# Mutating a minibinder against a Haloglomus redoxin domain-containing protein

Target, a redoxin domain-containing protein from Haloglomus: MSHTEDTHELVGEPAPAIAAPNVGAGPDRFDFDALDDETDAVVLVLMRDYYCTKCQAQADRLADRYEAFRERGAEVVAVLPEPTDRARGWADVPYPLLADPEKAFAEGYDQPTKYGALGKLSDFAGRMPEAVVVDITDDPEIAYVHQGDGFGDRPSEAELLEVVDEVAA

Starting minibinder: QRRRDDERRRDDERRRREEERRKKLAEIEDQFDPVWREIDRNGEITPEDERRLMELVARFERVAAQQ

Predicted complex (target, then binder):
């Protein structure tokens, strides 16, 4: 009997179409409509903040596997809840890196902040990583959500590639 | 030759300092998860838990500000 506790309530829901400045690879502005016809999925990684070293390590691992994502018709997009000038140069990656100081992606994709908004310090301590795979073969639809319970609670690149394979199937 | 060697030494030293800083930050980051796991298990955040998190934040910010 298959295990269903990993299915997030957002899976199957429309993916919010949020445009943002891009300081990584690609055009200066990102949205789903700007992706080429060969892209069927978006691996969307919501980072914690500028100083998050586990986020930077994840960004680097995704960069190391970027060709594998592209071969499967997936784009990788990292989102940093920081102004453009802080986000520029945060990571050297071959994929889009979005500046989201208003936290539109966090709101739209329900990125966890443990124990509410207690202030700037608790935002740093409480903001958790999130990874989302969006199926864009038609109207954008959330196919996968991993919301971290801690700073190190992240899906592996292999897990994300498996999800992308399922979308492409 | 000497000028090129000096540049390599400075680049190597800068790289080592950045790596050490990153390792320290990662070590502090690792200390958040046990606190969060306990809070999640208990279903509430106590004043002691909040103090522990704030102390970790202060340590993190201090290391992050170092050059």
């Amino acid at each position: 009997m298959s295990h269903t506790e990993d299915t997030h309530e957002l899976v199957g829901e429309p993916a919010p179409a949020i445009a943002a400045p891009n300081v990584g690879a690609g055009p200066d502005r990102f949205d789903f409509d700007a992706l080429d016809d060969e892209t069927d999925a978006v691996v969307l990684v919501l980072m914690r903040d500028y100083y998050c070293t586990k986020c930077q390590a994840q960004a680097d691992r995704l960069a190391d596997r970027y060709e594998a994502f592209r071969e499967r018709g997936a784009e990788v997009v990292a989102v940093l809840p920081e102004p453009t000038d802080r986000a520029r140069g945060w990571a050297d990656v071959p994929y889009p890196l979005l500046a989201d100081p208003e936290k539109a992606f966090a709101e739209g994709y329900d990125q966890p902040t443990k124990y509410g908004a207690l202030g700037k310090l608790s935002d740093f301590a409480g903001r958790m990583p999130e990874a989302v795979v969006v199926d864009i073969t038609d109207d954008p639809e959330i196919a996968y959500v991993h919301q971290g319970d801690g700073f190190g609670d992240r899906p592996s690149e292999a897990e994300l590639l498996e999800v992308v394979d399922e979308v492409a199937a | 030759q000497r000028r090129r060697d000096d540049e390599r030494r400075r680049d190597d030293e800068r790289r080592r300092r950045e790596e050490e800083r990153r390792k320290k930050l990662a070590e502090i980051e690792d200390q958040f998860d046990p606190v969060w796991r306990e809070i999640d298990r208990n279903g509430e955040i106590t004043p002691e838990d909040e103090r522990r998190l704030m102390e970790l934040v202060a340590r993190f910010e201090r290391v992050a500000a170092q050059q």

All structures and binding outcomes here are computed predictions, not measurements.

## Trp36Glu

What does Trp36Glu, in the binder's first helix, do to the starting design?

Result: Predicted affinity falls, so the starting design remains the running best. Trp36 lies against the target's Lys114, Tyr115, Ala125, Gly126 and Met128 and hydrogen-bonds to the Ala125 backbone. Glutamate instead reaches the target's Gly150 and Phe151, displacing contacts made by the binder's Asp33. A small, charged group probably cannot replace the broad indole ring.

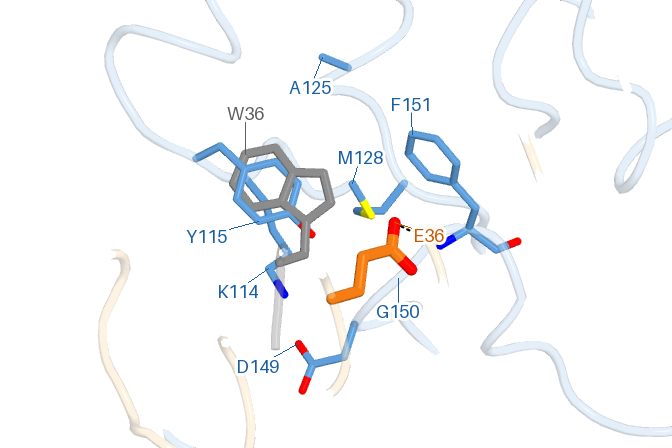
Trp36Glu near the target's Lys114, Ala125 and Phe151, with the old side chain gray, the new one orange and target residues blue. Throughout, dashed lines are the polar contacts of just the one model drawn; the text counts only contacts that most of the models share.

## Trp36Val

How does the nonpolar substitution Trp36Val fare?

Result: It comes out far behind in the prediction and is dropped. The binder can no longer be placed reliably, so valine's contacts are unknown. Hydrophobicity alone seems insufficient: valine has neither tryptophan's reach nor its hydrogen-bonding ring NH.

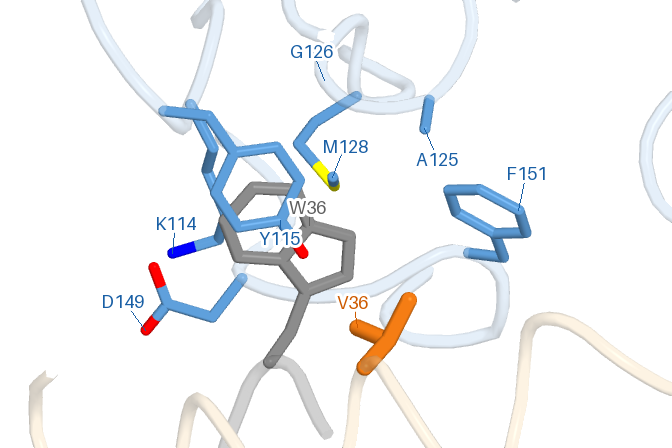
Trp36Val with the target's Tyr115, Ala125 and Met128.

## Phe60His

What follows from Phe60His, in the binder's second helix?

Result: The mutation is predicted to be helpful and joins the running best. Both rings rest against the target's Tyr51 and Phe124, while the binder's Trp36 gains contact with the target's Leu121. A smaller, more polar ring may suit this spot, though its unchanged partners leave the cause unclear.

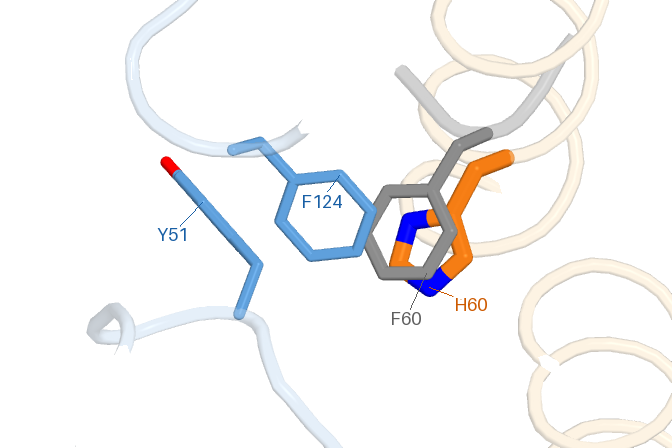
Phe60His beside the target's Tyr51 and Phe124.

## Glu44Asp

Does Glu44Asp, in the loop between the binder's helices, make a difference?

Result: It is predicted to be harmless, but the running best keeps glutamate. Either acid only grazes the target's Tyr115, so shortening the side chain probably has little to disturb.

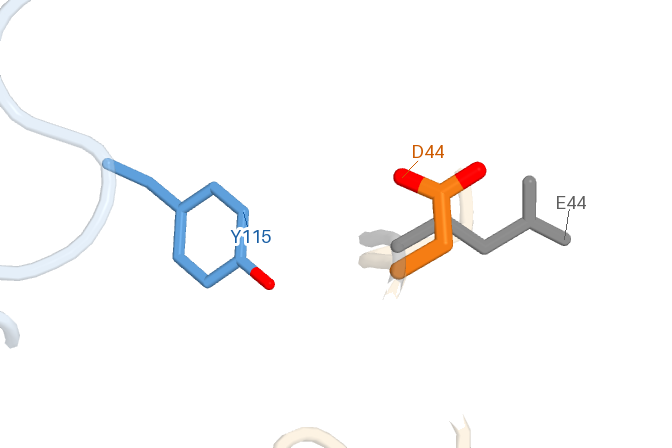
Glu44Asp near the target's Tyr115.

## Trp36Arg

What happens with Trp36Arg, which puts a long, positive side chain in the first helix?

Result: It is predicted to destabilize the complex severely, and tryptophan stays. No dependable binding arrangement emerges. Arginine has length and hydrogen-bond donors, but it would bring charge near the target's Lys114 and Met128. Like glutamate and valine, it lacks the large aromatic face this site appears to need.

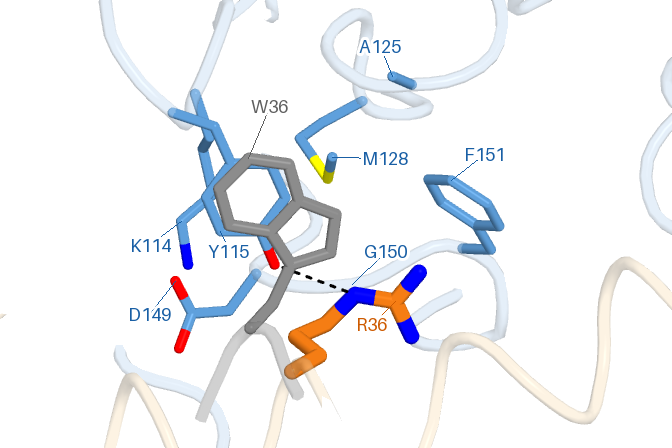
Trp36Arg with the target's Lys114, Ala125 and Met128.

## Asp33Asn

What is the effect of Asp33Asn, which keeps the shape of a first-helix residue but removes its charge?

Result: Predicted affinity falls sharply, and the candidate is set aside. Asp33 touches the target's Gly150 and Phe151 and hydrogen-bonds to the backbone of Phe151 and Gly152. With asparagine, the binder's placement becomes uncertain. A carboxylate probably accepts these backbone hydrogen bonds better than a neutral amide can.

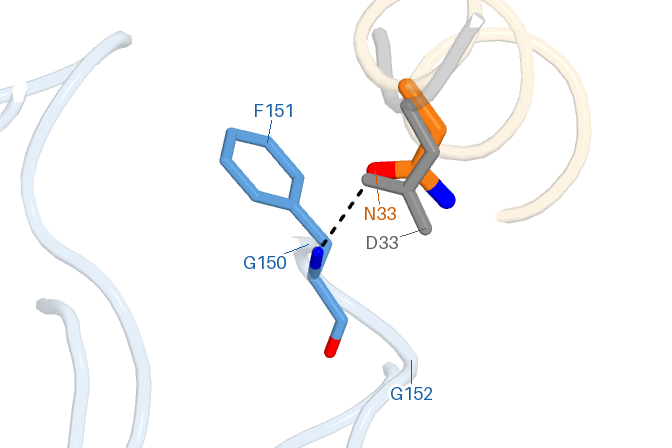
Asp33Asn beside the target's Gly150, Phe151 and Gly152.

## Ala26Ser

How does the design respond when Ala26Ser adds a hydroxyl to the first helix?

Result: This candidate comes out ahead in the prediction and becomes the running best. Alanine only brushes the target's Thr53, whereas serine hydrogen-bonds to the target's Lys54. The binder's Glu29 also gains contact with the target's Phe151. The new bond plausibly outweighs the contacts that the binder's Trp36 and Met54 lose with the target's Leu121.

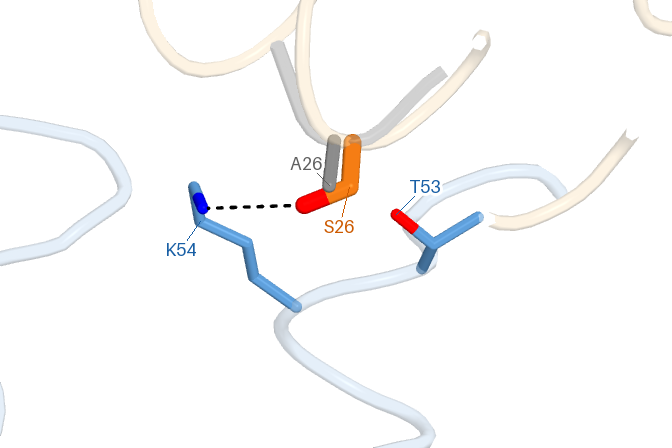
Ala26Ser next to the target's Thr53 and Lys54.

## Ala64Val

What about Ala64Val, near the end of the second helix?

Result: Predicted affinity holds about steady, so alanine stays. Both residues touch the target's Tyr51, and the extra bulk finds no new partner.

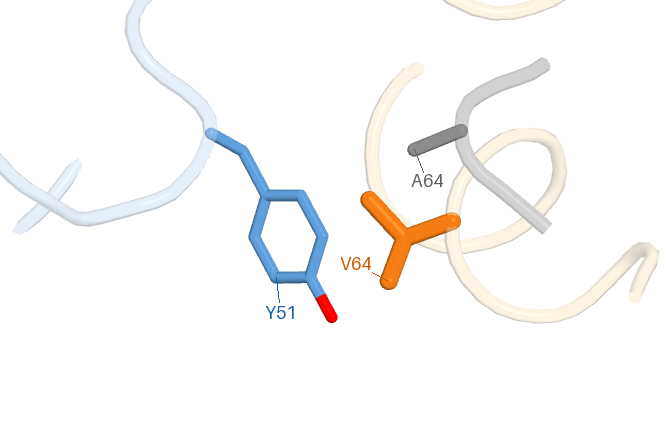
Ala64Val beside the target's Tyr51.

## Arg22Lys

What comes of Arg22Lys, an exchange of positive residues in the first helix?

Result: The swap is predicted to be harmless, though it is not adopted. Arginine contacts the target's Thr53 and forms a salt bridge with the target's Asp60, while lysine merely skims Thr53 and Gln56. The salt bridge therefore seems to contribute little.

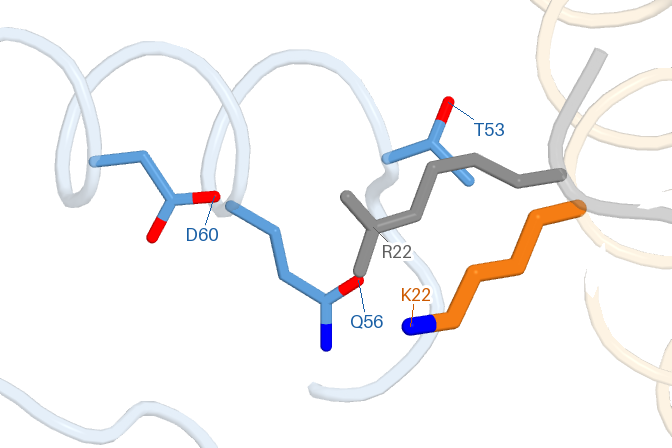
Arg22Lys with the target's Thr53, Gln56 and Asp60.

## Phe32Tyr

How does Phe32Tyr, which adds a hydroxyl to a first-helix ring, compare with the running best?

Result: It is predicted to be harmful, so phenylalanine is kept. Phe32 nestles among the target's Phe124, Ala125 and Phe151. Tyrosine loses Phe124, and the binder's Glu29 loses Phe151. The hydroxyl probably fits poorly in this nonpolar cluster, and new contacts with the target's Leu121 elsewhere do not compensate.

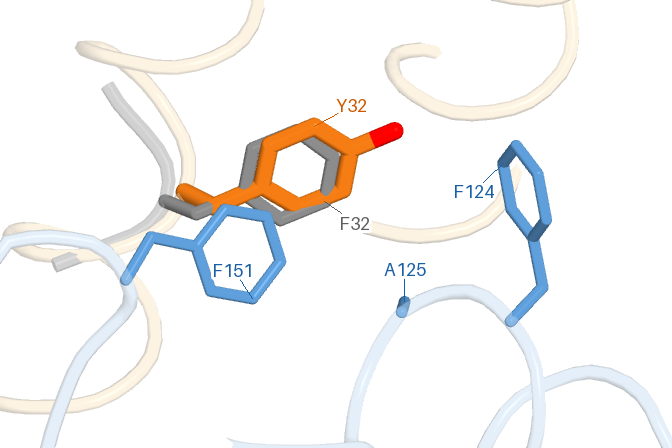
Phe32Tyr among the target's Phe124, Ala125 and Phe151.

## His60Phe

With the binder's Ser26 in place, what does the reversal His60Phe do?

Result: Predicted affinity falls, and histidine stays. Either ring again meets the target's Tyr51 and Phe124, so the contacts do not explain the difference. The preference for histidine nevertheless holds with both alanine and serine at binder position 26.

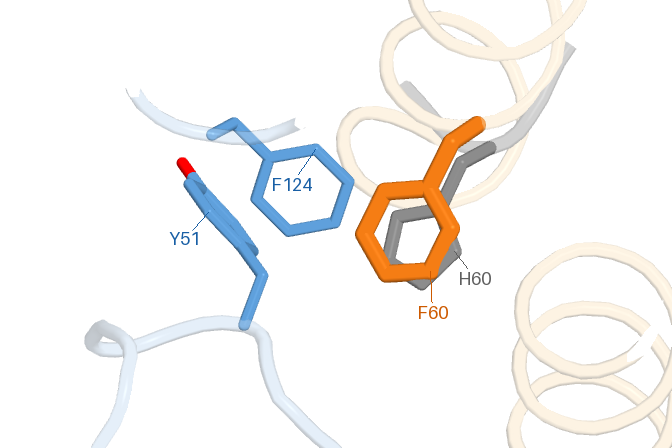
His60Phe beside the target's Tyr51 and Phe124.

## Glu44Tyr

What changes when Glu44Tyr places an aromatic ring in the binder's loop?

Result: The candidate comes out about level in the prediction and is not carried forward. Like glutamate and aspartate, tyrosine makes only glancing contact with the target's Tyr115, suggesting that this position is peripheral.

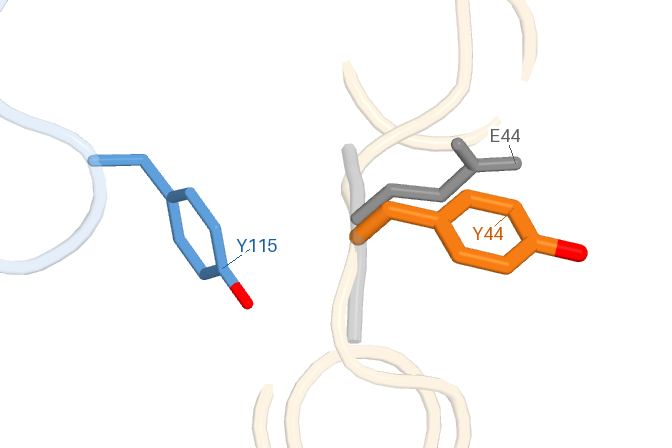
Glu44Tyr near the target's Tyr115.

## Asp33Glu

What does Asp33Glu do, keeping the charge while adding one carbon?

Result: It is predicted to destabilize the complex greatly, so aspartate remains. Glutamate still hydrogen-bonds to the backbone of the target's Phe151 and Gly152, but no longer fits snugly against Gly150 and Phe151. The binder's Glu29 and Ile45 lose contact with the target's Phe151 and Tyr115, respectively. Together with the asparagine candidate, this suggests that both charge and short length matter.

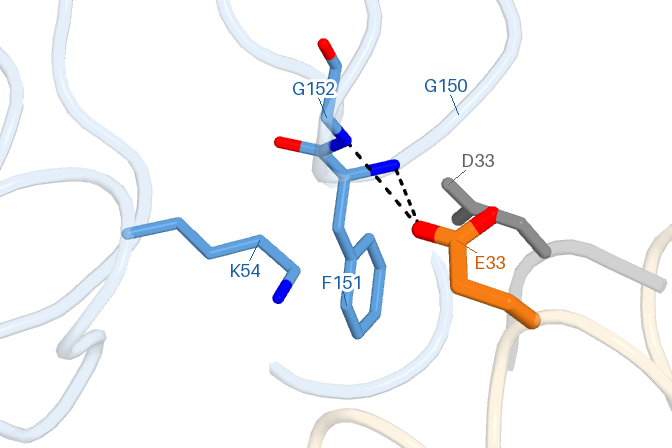
Asp33Glu with the target's Gly150, Phe151 and Gly152.

## Leu25Ala

How does trimming a first-helix side chain with Leu25Ala turn out?

Result: Predicted affinity is essentially unchanged, and the running best stands. Alanine still touches the target's Thr53, so leucine's extra carbons apparently add little. The binder's Trp36, Leu53 and Met54 gain contact with the target's Leu121, without evident benefit.

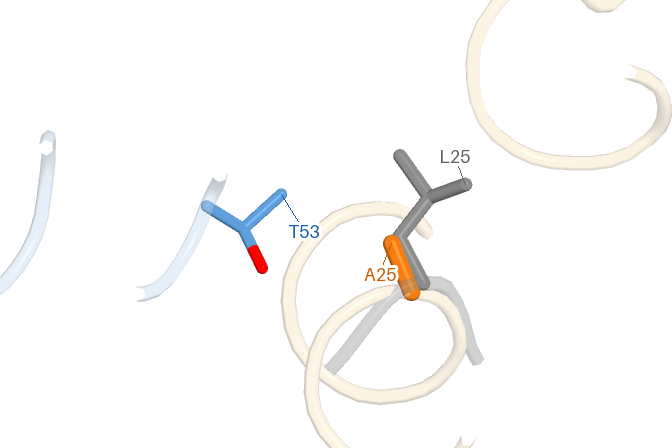
Leu25Ala beside the target's Thr53.

## Leu25Met

And what of Leu25Met, a longer, unbranched side chain at that position?

Result: It is predicted to stabilize the complex and enters the running best. Methionine keeps the contact with the target's Thr53 and also reaches Tyr51. The binder's Trp36 and Leu53 gain contact with the target's Leu121, but they do so with alanine too, making the reach to Tyr51 the likelier explanation.

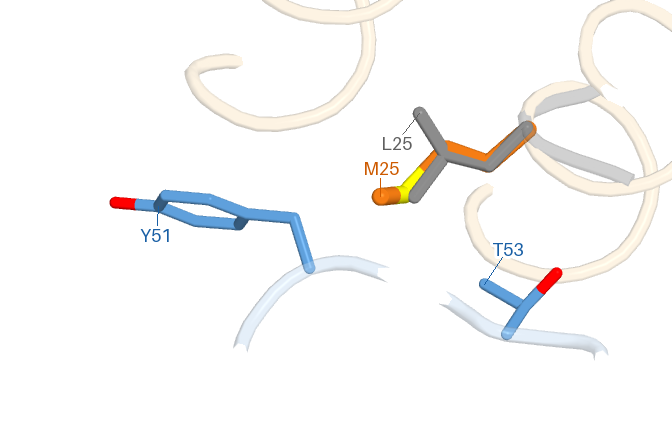
Leu25Met with the target's Tyr51 and Thr53.

## Leu53Pro

What is the outcome of Leu53Pro, within the binder's second helix?

Result: The candidate comes out far behind in the prediction, so leucine stays. Leucine rests on the target's Leu121, whereas proline meets Leu118. The binder's Ser26 loses its hydrogen bond, and its Glu29 and Trp36 lose contact with the target's Phe151 and Leu121, respectively. Proline lacks a backbone NH and may distort the helix, shifting the wider interface.

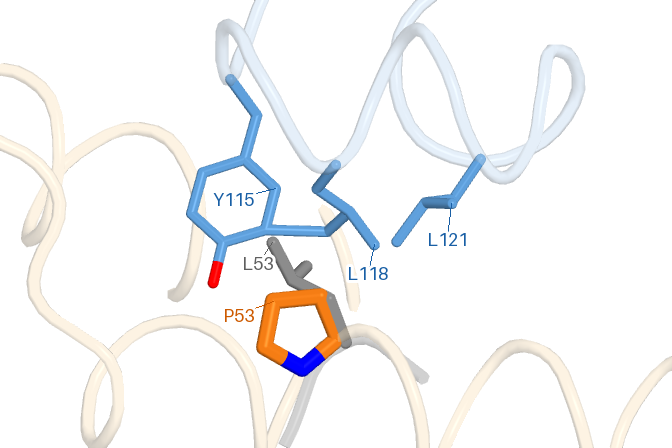
Leu53Pro near the target's Tyr115, Leu118 and Leu121.

## The resulting design

The overall best carries Leu25Met + Ala26Ser + Phe60His and comes out far ahead of the starting design in the prediction, with a confidently modelled interface.

Final sequence: QRRRDDERRRDDERRRREEERRKKMSEIEDQFDPVWREIDRNGEITPEDERRLMELVARHERVAAQQ

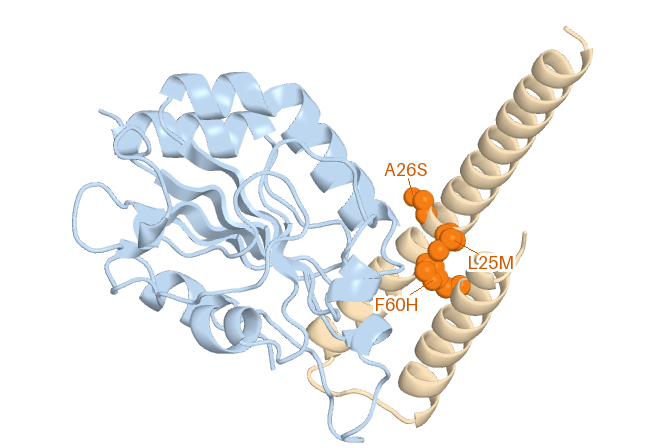
The final complex, with the target pale blue, the binder pale orange and the side chains that differ from the start as orange spheres.

## What this target wants from a binder

The predictions favor three anchors on the binder's first helix: a nonpolar ring at Phe32 against the target's Phe124, Ala125 and Phe151; a short acid at Asp33 for the backbone of the target's Phe151 and Gly152; and a large indole at Trp36 beside the target's Lys114, Ala125 and Met128.

Around these, they favor a long, flexible Met25 and a His60 ring, both meeting the target's Tyr51, and a Ser26 hydroxyl for the target's Lys54. The binder's Glu29 also hydrogen-bonds to the target's Thr53 and Lys54, while its Asp30 and Asp40 form salt bridges with the target's Lys54 and Lys114, though none of these three acids is tested by mutation.

Binder positions 22, 44 and 64 tolerate the substitutions tried. The predictions argue against small or charged replacements for Trp36, neutralizing or lengthening Asp33, adding a hydroxyl to Phe32, and putting proline at position 53 in the second helix.